Target: carboxymuconolactone decarboxylase-like domain-containing protein from Actinomycetes

Target sequence: MDQHSDDTAPERRARDPETTRRASGRDRAGESPGGDFFSMTVEHLFTEVWSRDGLSGRDRRLLLLGLLVGQGMDDALEVQIDAALRTSELTPGELREIVLFLTHYAGWPRGARLNGQVEDLITRSGRDRGAGR

Starting minibinder sequence: SREEDEELLRKVERELPKLKRMIRELYRRVEKNGGKFSDDDRREYEFLEAAYVIALIMRRALRERIRRQQ

Backbone model:
């Protein structure tokens, strides 16, 4: 059960580009993000890069958060942080550690913006759970 | 080529607001279901967020390349 990552073989098939497209359900209905070239590029990267065993999905998210902070991509950061909280991939405590760490490398202005985003999203998450919705 | 890069940039810029809207719609759908991600919703969310971030990265790279091509 825990010898191999049992998720590598059957989940790789479940993560084929066709399966990913069916799971999203929207690409065929009339909107294709970025046309054929863009959609094929995204699907290929999603199934080939993010399914690899060399880094966990969590490790990849951490790397991506660092990249996005360094580039000042606040909209993408909000989506990534919100997703991590809602899927429980990262805890509020871990996000605060990330803010502290990245502020030393990205600089105070970007760190302060990241902190504001993180604390706002943590507060929203607490209201949703505490109120039962 | 320049012309190919400019065309791709236009496509990427046109798709960015659509991707953001799809993410918001999925978020609202999850909220209506008590804030709980189904496995399918989680996969869709991961796909849409990855596509959005890749589009932003592509836009930045294309803008830089077109600038250098002059």
């Amino acid at each position: 059960m825990d010898q191999h990552s049992d998720d590598t073989a059957p989940e790789r098939r479940a993560r084929d580009p066709e399966t990913t497209r069916r799971a999203s359900g929207r690409d065929r209905a009339g909107e294709s993000p970025g046309g054929d070239f863009f959609s094929m590029t995204v699907e290929h990267l999603f199934t080939e890069v993010w399914s690899r065993d060399g880094l966990s999905g969590r490790d990849r998210r951490l790397l991506l958060l660092g990249l996005l902070v360094g580039q000042g991509m606040d909209d993408a950061l909000e989506v990534q942080i919100d997703a991590a909280l809602r899927t429980s991939e990262l805890t509020p405590g871990e996000l605060r550690e990330i803010v502290l760490f990245l502020t030393h490398y990205a600089g105070w202005p970007r760190g302060a913006r990241l902190n504001g985003q993180v604390e706002d999203l943590i507060t929203r998450s607490g209201r949703d759970r505490g109120a039962g919705r | 080529s320049r012309e190919e890069d400019e065309e791709l940039l236009r496509k990427v810029e046109r798709e960015l607001p659509k991707l953001k809207r799809m993410i918001r719609e999925l978020y609202r759908r999850v909220e209506k279901n008590g804030g709980k991600f189904s496995d399918d919703d989680r996969r869709e969310y991961e796909f849409l967020e990855a596509a959005y971030v890749i589009a932003l990265i592509m836009r930045r790279a294309l803008r830089e390349r077109i600038r250098r091509q002059q």

All structures and outcomes here were computed rather than measured, with each effect judged by comparing modelled interfaces.

## Trial 1: Leu19

In the binder's first helix, leucine 19 was changed to glycine. The starting design had no reliable placement on the target, so the leucine had no identifiable partners. Predicted binding was essentially unchanged, and the placement stayed uncertain.

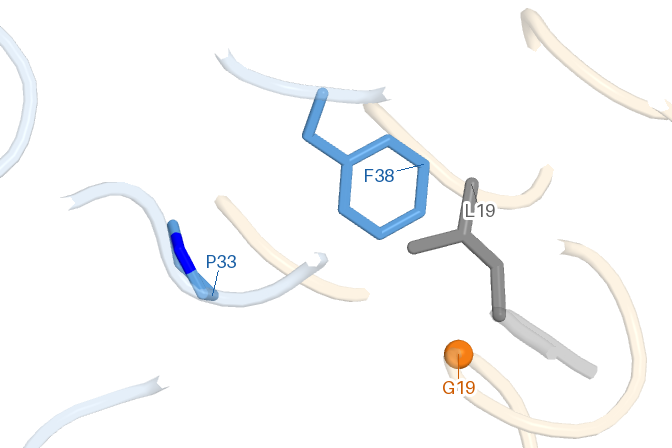
Leucine 19 to glycine near target Pro33 and Phe38, with the old side chain gray, the new one orange and target residues blue. The close-ups each come from a single predicted structure, whose polar contacts are dashed; some don't hold up in repeat predictions, and the text doesn't count them.

## Trial 2: Lys18 and Leu56

The starting design next received lysine 18 to glutamate in the first helix and leucine 56 to proline in the second, neither at a site with known contacts. Predicted binding was reduced, and the placement remained unresolved. Proline tends to disrupt helices, which may have contributed, though the charge reversal could also have mattered.

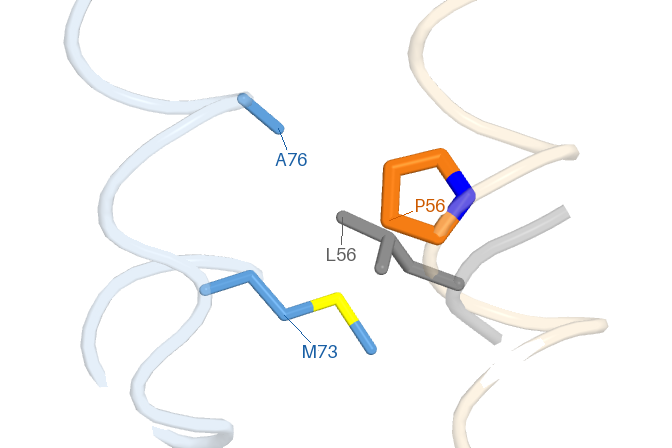
Leucine 56 to proline, with target Met73 and Ala76.

## Trial 3: Lys11, Leu19, Glu31 and Glu44

This trial combined lysine 11 to isoleucine, leucine 19 to alanine and glutamate 31 to leucine in the first helix with glutamate 44 to tyrosine in the second. None had established partners. The set left predicted binding about the same, and the added hydrophobic surface produced no dependable docking.

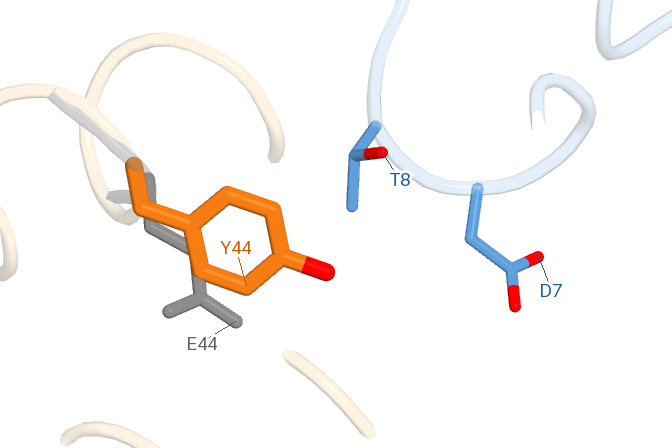
Glutamate 44 to tyrosine near target Asp7 and Thr8, with the old binder laid onto the new pose.

## Trial 4: Arg21 and Phe47

Arginine 21 to alanine, in the first helix, was paired with phenylalanine 47 to histidine, in the second, again without known contacts. Predicted binding hardly moved, and the binder still had no settled position.

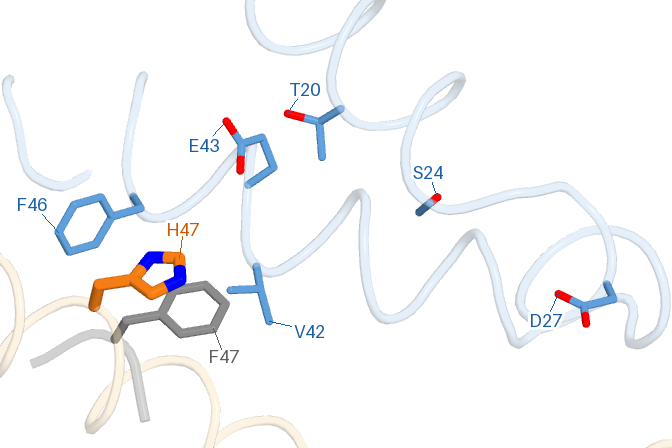
Phenylalanine 47 to histidine, with target residues including Ser24, Val42, Glu43 and Phe46.

## Trial 5: Tyr27 and Ala55

The substitutions were tyrosine 27 to aspartate in the first helix and alanine 55 to isoleucine in the second, both without assignable partners. There was no real change in predicted binding, and no trustworthy interface emerged.

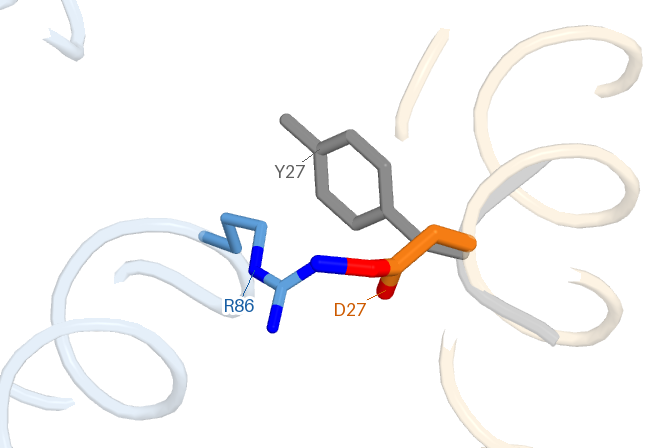
Tyrosine 27 to aspartate near target Arg86, with the old binder laid onto the new pose.

## Trial 6: Gly34, Phe47, Glu49 and Val53

Glycine 34 to aspartate altered the binder's loop, while phenylalanine 47 to leucine, glutamate 49 to arginine and valine 53 to phenylalanine altered its second helix. Their original contacts were unknown. Together they reduced predicted binding, and without a credible complex the cause could not be traced.

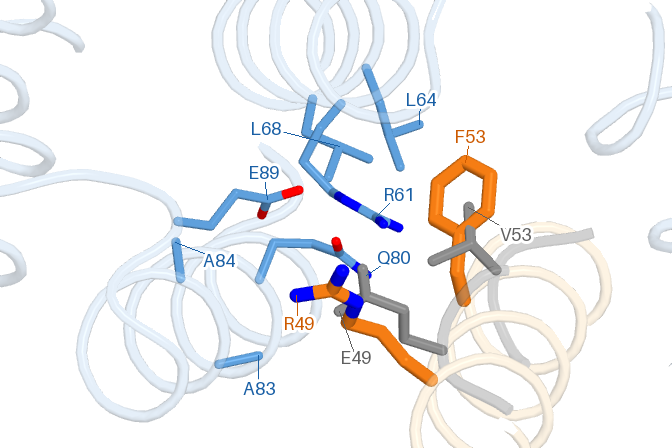
Glutamate 49 to arginine and valine 53 to phenylalanine, with target residues including Arg61, Leu68, Gln80 and Ala83.

## Trial 7: Val53

Valine 53, in the second helix and with no defined partners, was changed to lysine alone. Predicted binding fell below that of the starting design. A charge may be unwelcome at this hydrophobic position, but the model was too uncertain to show why.

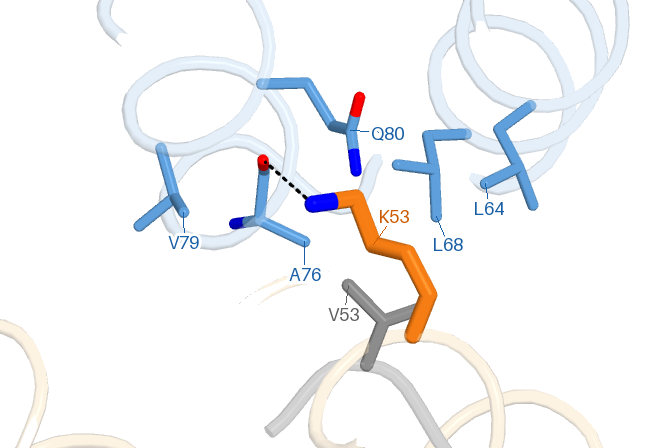
Valine 53 to lysine, with target Leu64, Leu68, Ala76, Val79 and Gln80.

## Trial 8: Tyr27 and Ile54

Tyrosine 27 to leucine in the first helix came with isoleucine 54 to tyrosine in the second. Neither old residue had a reliable contact. Predicted binding was greatly improved, and this became the running best.

The binder now had a credible position, with its Leu27 against target Arg86 and its Tyr54 against target Val42 and Leu45. A large aromatic ring on a hydrophobic patch is a plausible anchor, although the two substitutions could not be credited separately.

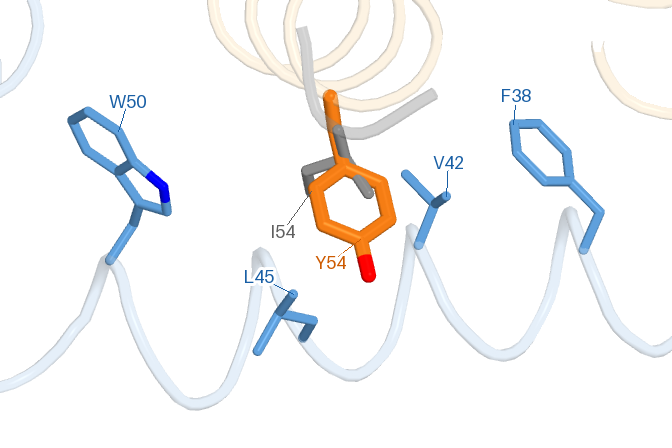
Isoleucine 54 to tyrosine, with target Phe38, Val42, Leu45 and Trp50.

## Trial 9: Ala50

Alanine 50, a second-helix residue touching target Phe46, was changed to arginine. This improved predicted binding and was carried forward.

The binder shifted, and the arginine lay against both Phe46 and Trp50 of the target. Its long chain and flat, charged tip suit aromatic rings, which probably outweighed any repulsion from nearby target Arg61.

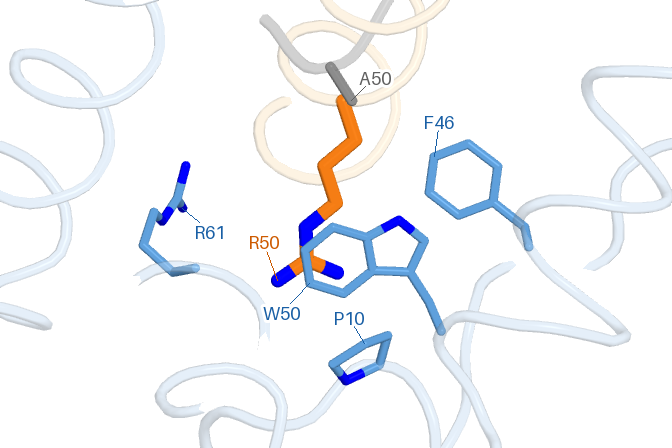
Alanine 50 to arginine, with target Pro10, Phe46, Trp50 and Arg61.

## Trial 10: Glu49

Glutamate 49 was changed to asparagine. The glutamate had formed a salt bridge with target Arg61, hydrogen-bonded to target Gln80 and rested on target Ala83. Predicted binding was reduced, so the running best stood.

The asparagine touched only target Val79. As the binder moved, its Tyr47 precursor, Phe47, and its Tyr54 gained contacts, while its Glu15 left target Phe38. The likely problem was that a short polar side chain gave up the glutamate's interactions and offered little hydrophobic surface in exchange.

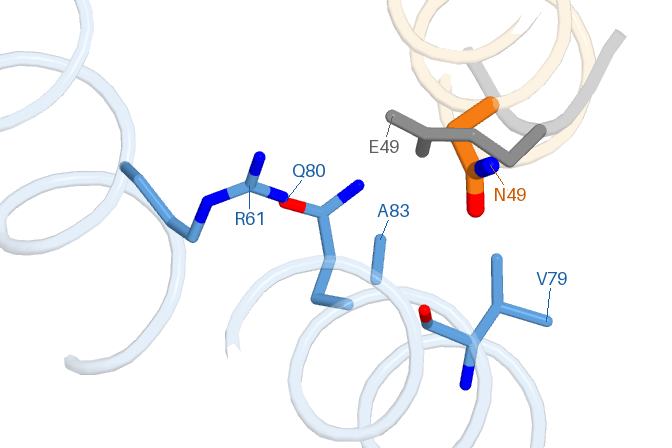
Glutamate 49 to asparagine, with target Arg61, Val79, Gln80 and Ala83.

## Trial 11: Glu15, Phe47, Glu49 and Ala51

Glutamate 15 to alanine in the first helix was combined with phenylalanine 47 to tyrosine, glutamate 49 to isoleucine and alanine 51 to methionine in the second. On the target, Glu15 had touched Phe38, Phe47 had touched Val42 and Phe46, and Ala51 had grazed that same pair. Glu49 had engaged target Arg61, Gln80 and Ala83. Predicted binding was improved, and all four joined the running best.

In the shifted complex, Ala15 met target Gly34. Tyr47 contacted target Gly25, Glu43 and Phe46, hydrogen-bonding to Glu43. Ile49 lay on target Val79 and Ala83, and Met51 reached target Pro33, Phe38 and Phe46. Binder Lys11 and Val12 also gained target Phe37, while binder Glu31 lost a salt bridge to target Arg86. Broader hydrophobic contact probably made up for the lost salt bridges, but no single substitution was isolated.

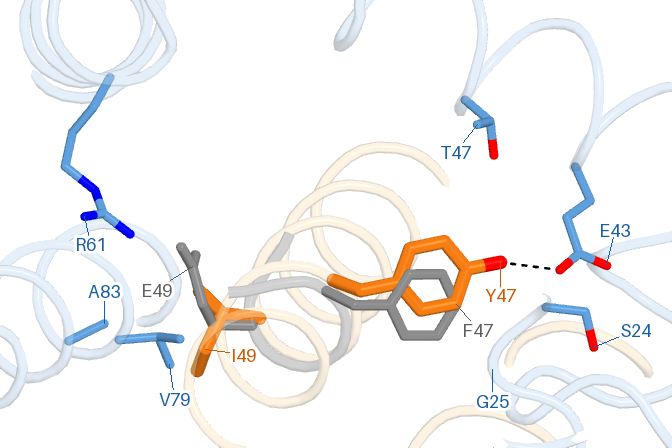
Phenylalanine 47 to tyrosine and glutamate 49 to isoleucine, with target residues including Gly25, Glu43, Arg61, Val79 and Ala83.

## Trial 12: Tyr54 and Leu56

This trial made tyrosine 54 to histidine and leucine 56 to histidine. The tyrosine had nestled against target Phe37, Phe38 and Phe46, and the leucine against target Asp75 and Ala76. Predicted binding dropped sharply.

His54 touched only target Val42, and His56 met target Met73 and Ala76. The binder moved, and its first helix lost contacts with target Gly34 and Asp36, including the salt bridge from binder Arg14. A smaller, more polar ring probably suited the phenylalanine cluster poorly, though His56 may have shared responsibility.

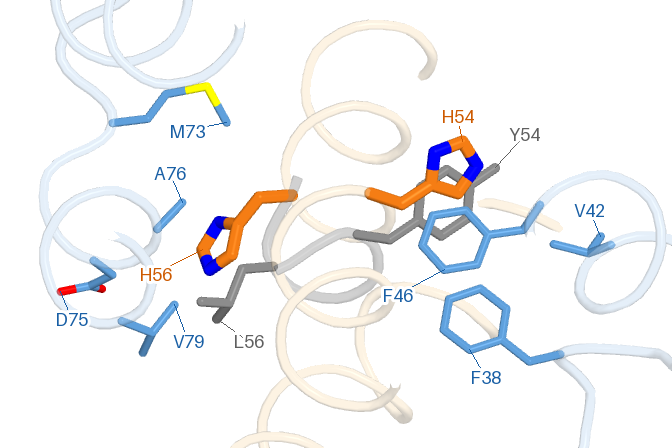
Tyrosine 54 and leucine 56 each to histidine, with target residues including Phe38, Val42, Phe46, Met73 and Ala76.

## Trial 13: Asp41

Aspartate 41, a second-helix residue with no consistent target contact, was changed to tryptophan. Predicted binding stayed about level, and the substitution was not kept. The tryptophan found no steady partner either, suggesting that bulk adds little here. Binder Tyr47 lost its contact with target Phe46 at no evident cost.

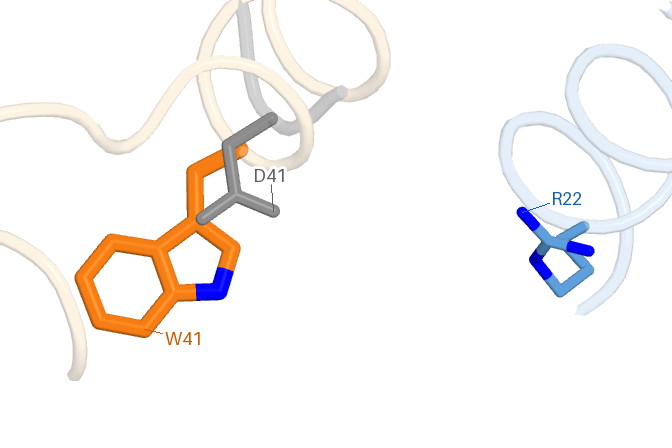
Aspartate 41 to tryptophan, with target Arg22.

## Trial 14: Phe37, Arg42, Tyr45 and Tyr54

The binder received phenylalanine 37 to asparagine in its loop, plus arginine 42 to lysine, tyrosine 45 to threonine and tyrosine 54 to phenylalanine. Binder Phe37 had leaned on target Arg86, Arg42 had hydrogen-bonded to the backbone of target Thr87, and Tyr45 had covered target Ala83, Arg86 and Thr87. Tyr54 had occupied the target's phenylalanine cluster. The result was a large reduction in predicted binding.

Asn37 had no lasting contact, Lys42 merely brushed target Glu89, and Thr45 only skimmed target Thr87. Phe54 kept target Phe37 and Phe38 but lost Phe46. Stripping large side chains from around target Arg86 and Thr87 probably hurt, although the missing hydroxyl at position 54 could have contributed.

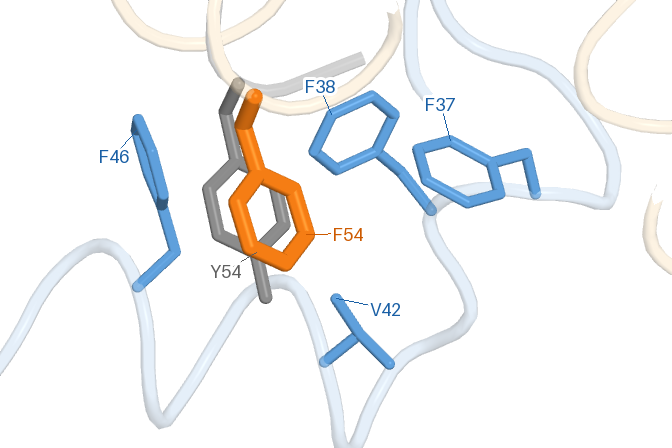
Tyrosine 54 to phenylalanine, with target Phe37, Phe38, Val42 and Phe46.

## Trial 15: Glu44

Glutamate 44, in the second helix and without a regular target partner, was changed to serine. Predicted binding was effectively unchanged, leaving the running best in place. The serine made only glancing contact with target Arg22, as would fit a position at the interface's edge.

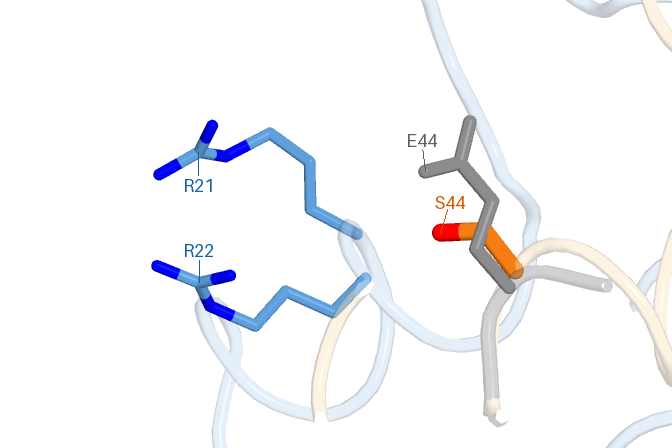
Glutamate 44 to serine, with target Arg21 and Arg22.

## Trial 16: Leu27 and Arg42

Leucine 27 to phenylalanine was paired with arginine 42 to leucine. The leucine had touched target Arg86, and the arginine had lain along target Thr87, hydrogen-bonding to its backbone. The pair reduced predicted binding.

Phe27 still met target Arg86, and Leu42 touched target Arg86 and Thr87, but a leucine side chain cannot donate a hydrogen bond. Binder Lys18 also lost its hold on target Ser32 and Pro33. These losses may have outweighed gains elsewhere, such as a hydrogen bond from binder Tyr45 to target Asp82.

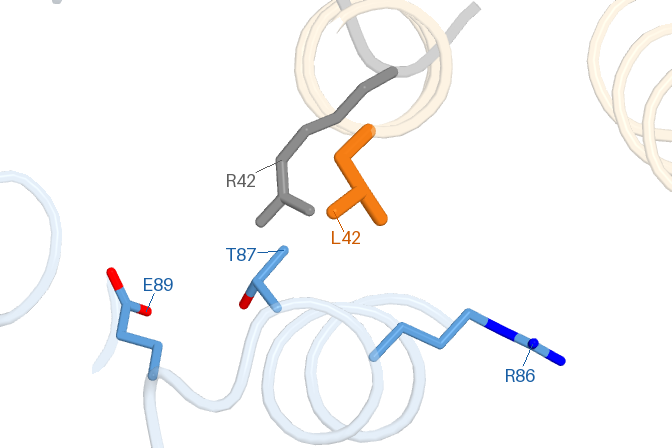
Arginine 42 to leucine, with target Arg86, Thr87 and Glu89.

## Trial 17: Val12, Tyr45, Tyr54 and Arg60

The substitutions were valine 12 to tryptophan, tyrosine 45 to leucine, tyrosine 54 to tryptophan and arginine 60 to asparagine. Val12 had touched target Phe37, Tyr45 the target's Ala83, Arg86 and Thr87, and Tyr54 its phenylalanine cluster. Arg60 had contacted target Gln71 and Met73, hydrogen-bonding to the Gln71 backbone. Predicted binding was greatly reduced.

The binder no longer had a reliable placement. The tryptophans may have crowded the area around target Phe37 while the smaller residues gave up contacts, but there was no dependable structure to confirm this.

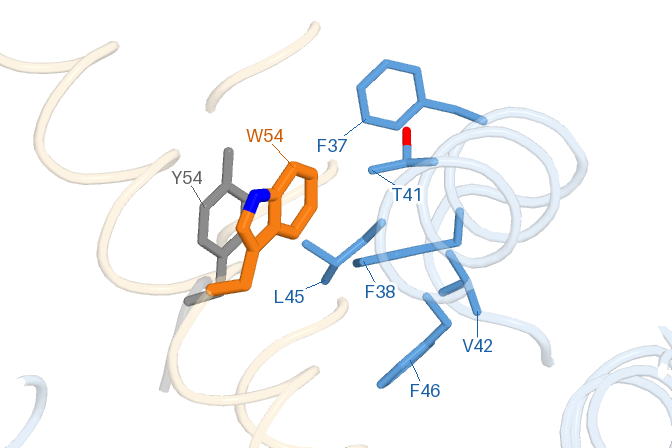
Tyrosine 54 to tryptophan, with target residues including Phe37, Phe38, Val42 and Phe46.

## Trial 18: Leu8

Leucine 8, a first-helix residue resting on target Phe37, was changed to isoleucine. This made no appreciable difference to predicted binding and was not kept. The isoleucine held the same contact, suggesting that either shape serves, while binder Lys18 lost its hydrogen bond to the backbone of target Ser32.

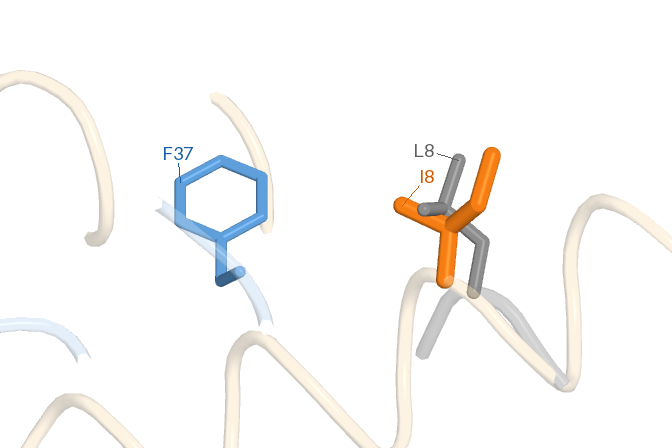
Leucine 8 to isoleucine, with target Phe37.

## The overall best design

The best design came from trial 11 and carried Ala15, Leu27, Tyr47, Ile49, Arg50, Met51 and Tyr54. Its modelled interface was confident, and its predicted binding was far better than the starting design's.

Final sequence: SREEDEELLRKVERALPKLKRMIRELLRRVEKNGGKFSDDDRREYEYLIRMYVYALIMRRALRERIRRQQ

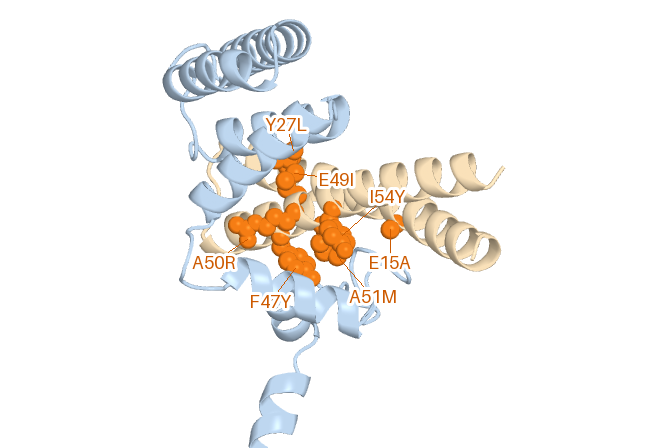
The whole final complex, with the target pale blue, the binder pale orange and side chains that differ from the start as orange spheres.

## What this target wants

The predictions favored a second helix that covered the target's aromatic residues. Binder Tyr54 and Met51 filled the region around target Phe37, Phe38 and Phe46, and Tyr47 added a hydrogen bond to target Glu43. Arg50, against target Phe46 and Trp50, was the only substitution to improve predicted binding on its own. Hydrophobic binder residues at 49, 52, 53, 56 and 57 covered the patch around target Leu68, Met73, Ala76, Val79 and Ala83.

Around target Arg86 and Thr87, the models favored binder Leu27, aromatic rings at 37 and 45, and a hydrogen-bonding arginine at 42. The first helix met the target's loop from Glu31 to Phe37, with hydrophobic residues at 8, 12, 19 and 22 and salt bridges from Arg14 and Lys18. Binder Arg59 paired with target Asp75, and Arg60 reached the backbone of target Gln71. Positions 41 and 44 appeared tolerant.

The predictions argued against asparagine at 49 and, on a less certain model, lysine at 53. Every design that replaced Tyr54, Tyr45 or Arg42 also lost predicted binding, though always alongside other substitutions, so keeping those residues is the cautious choice.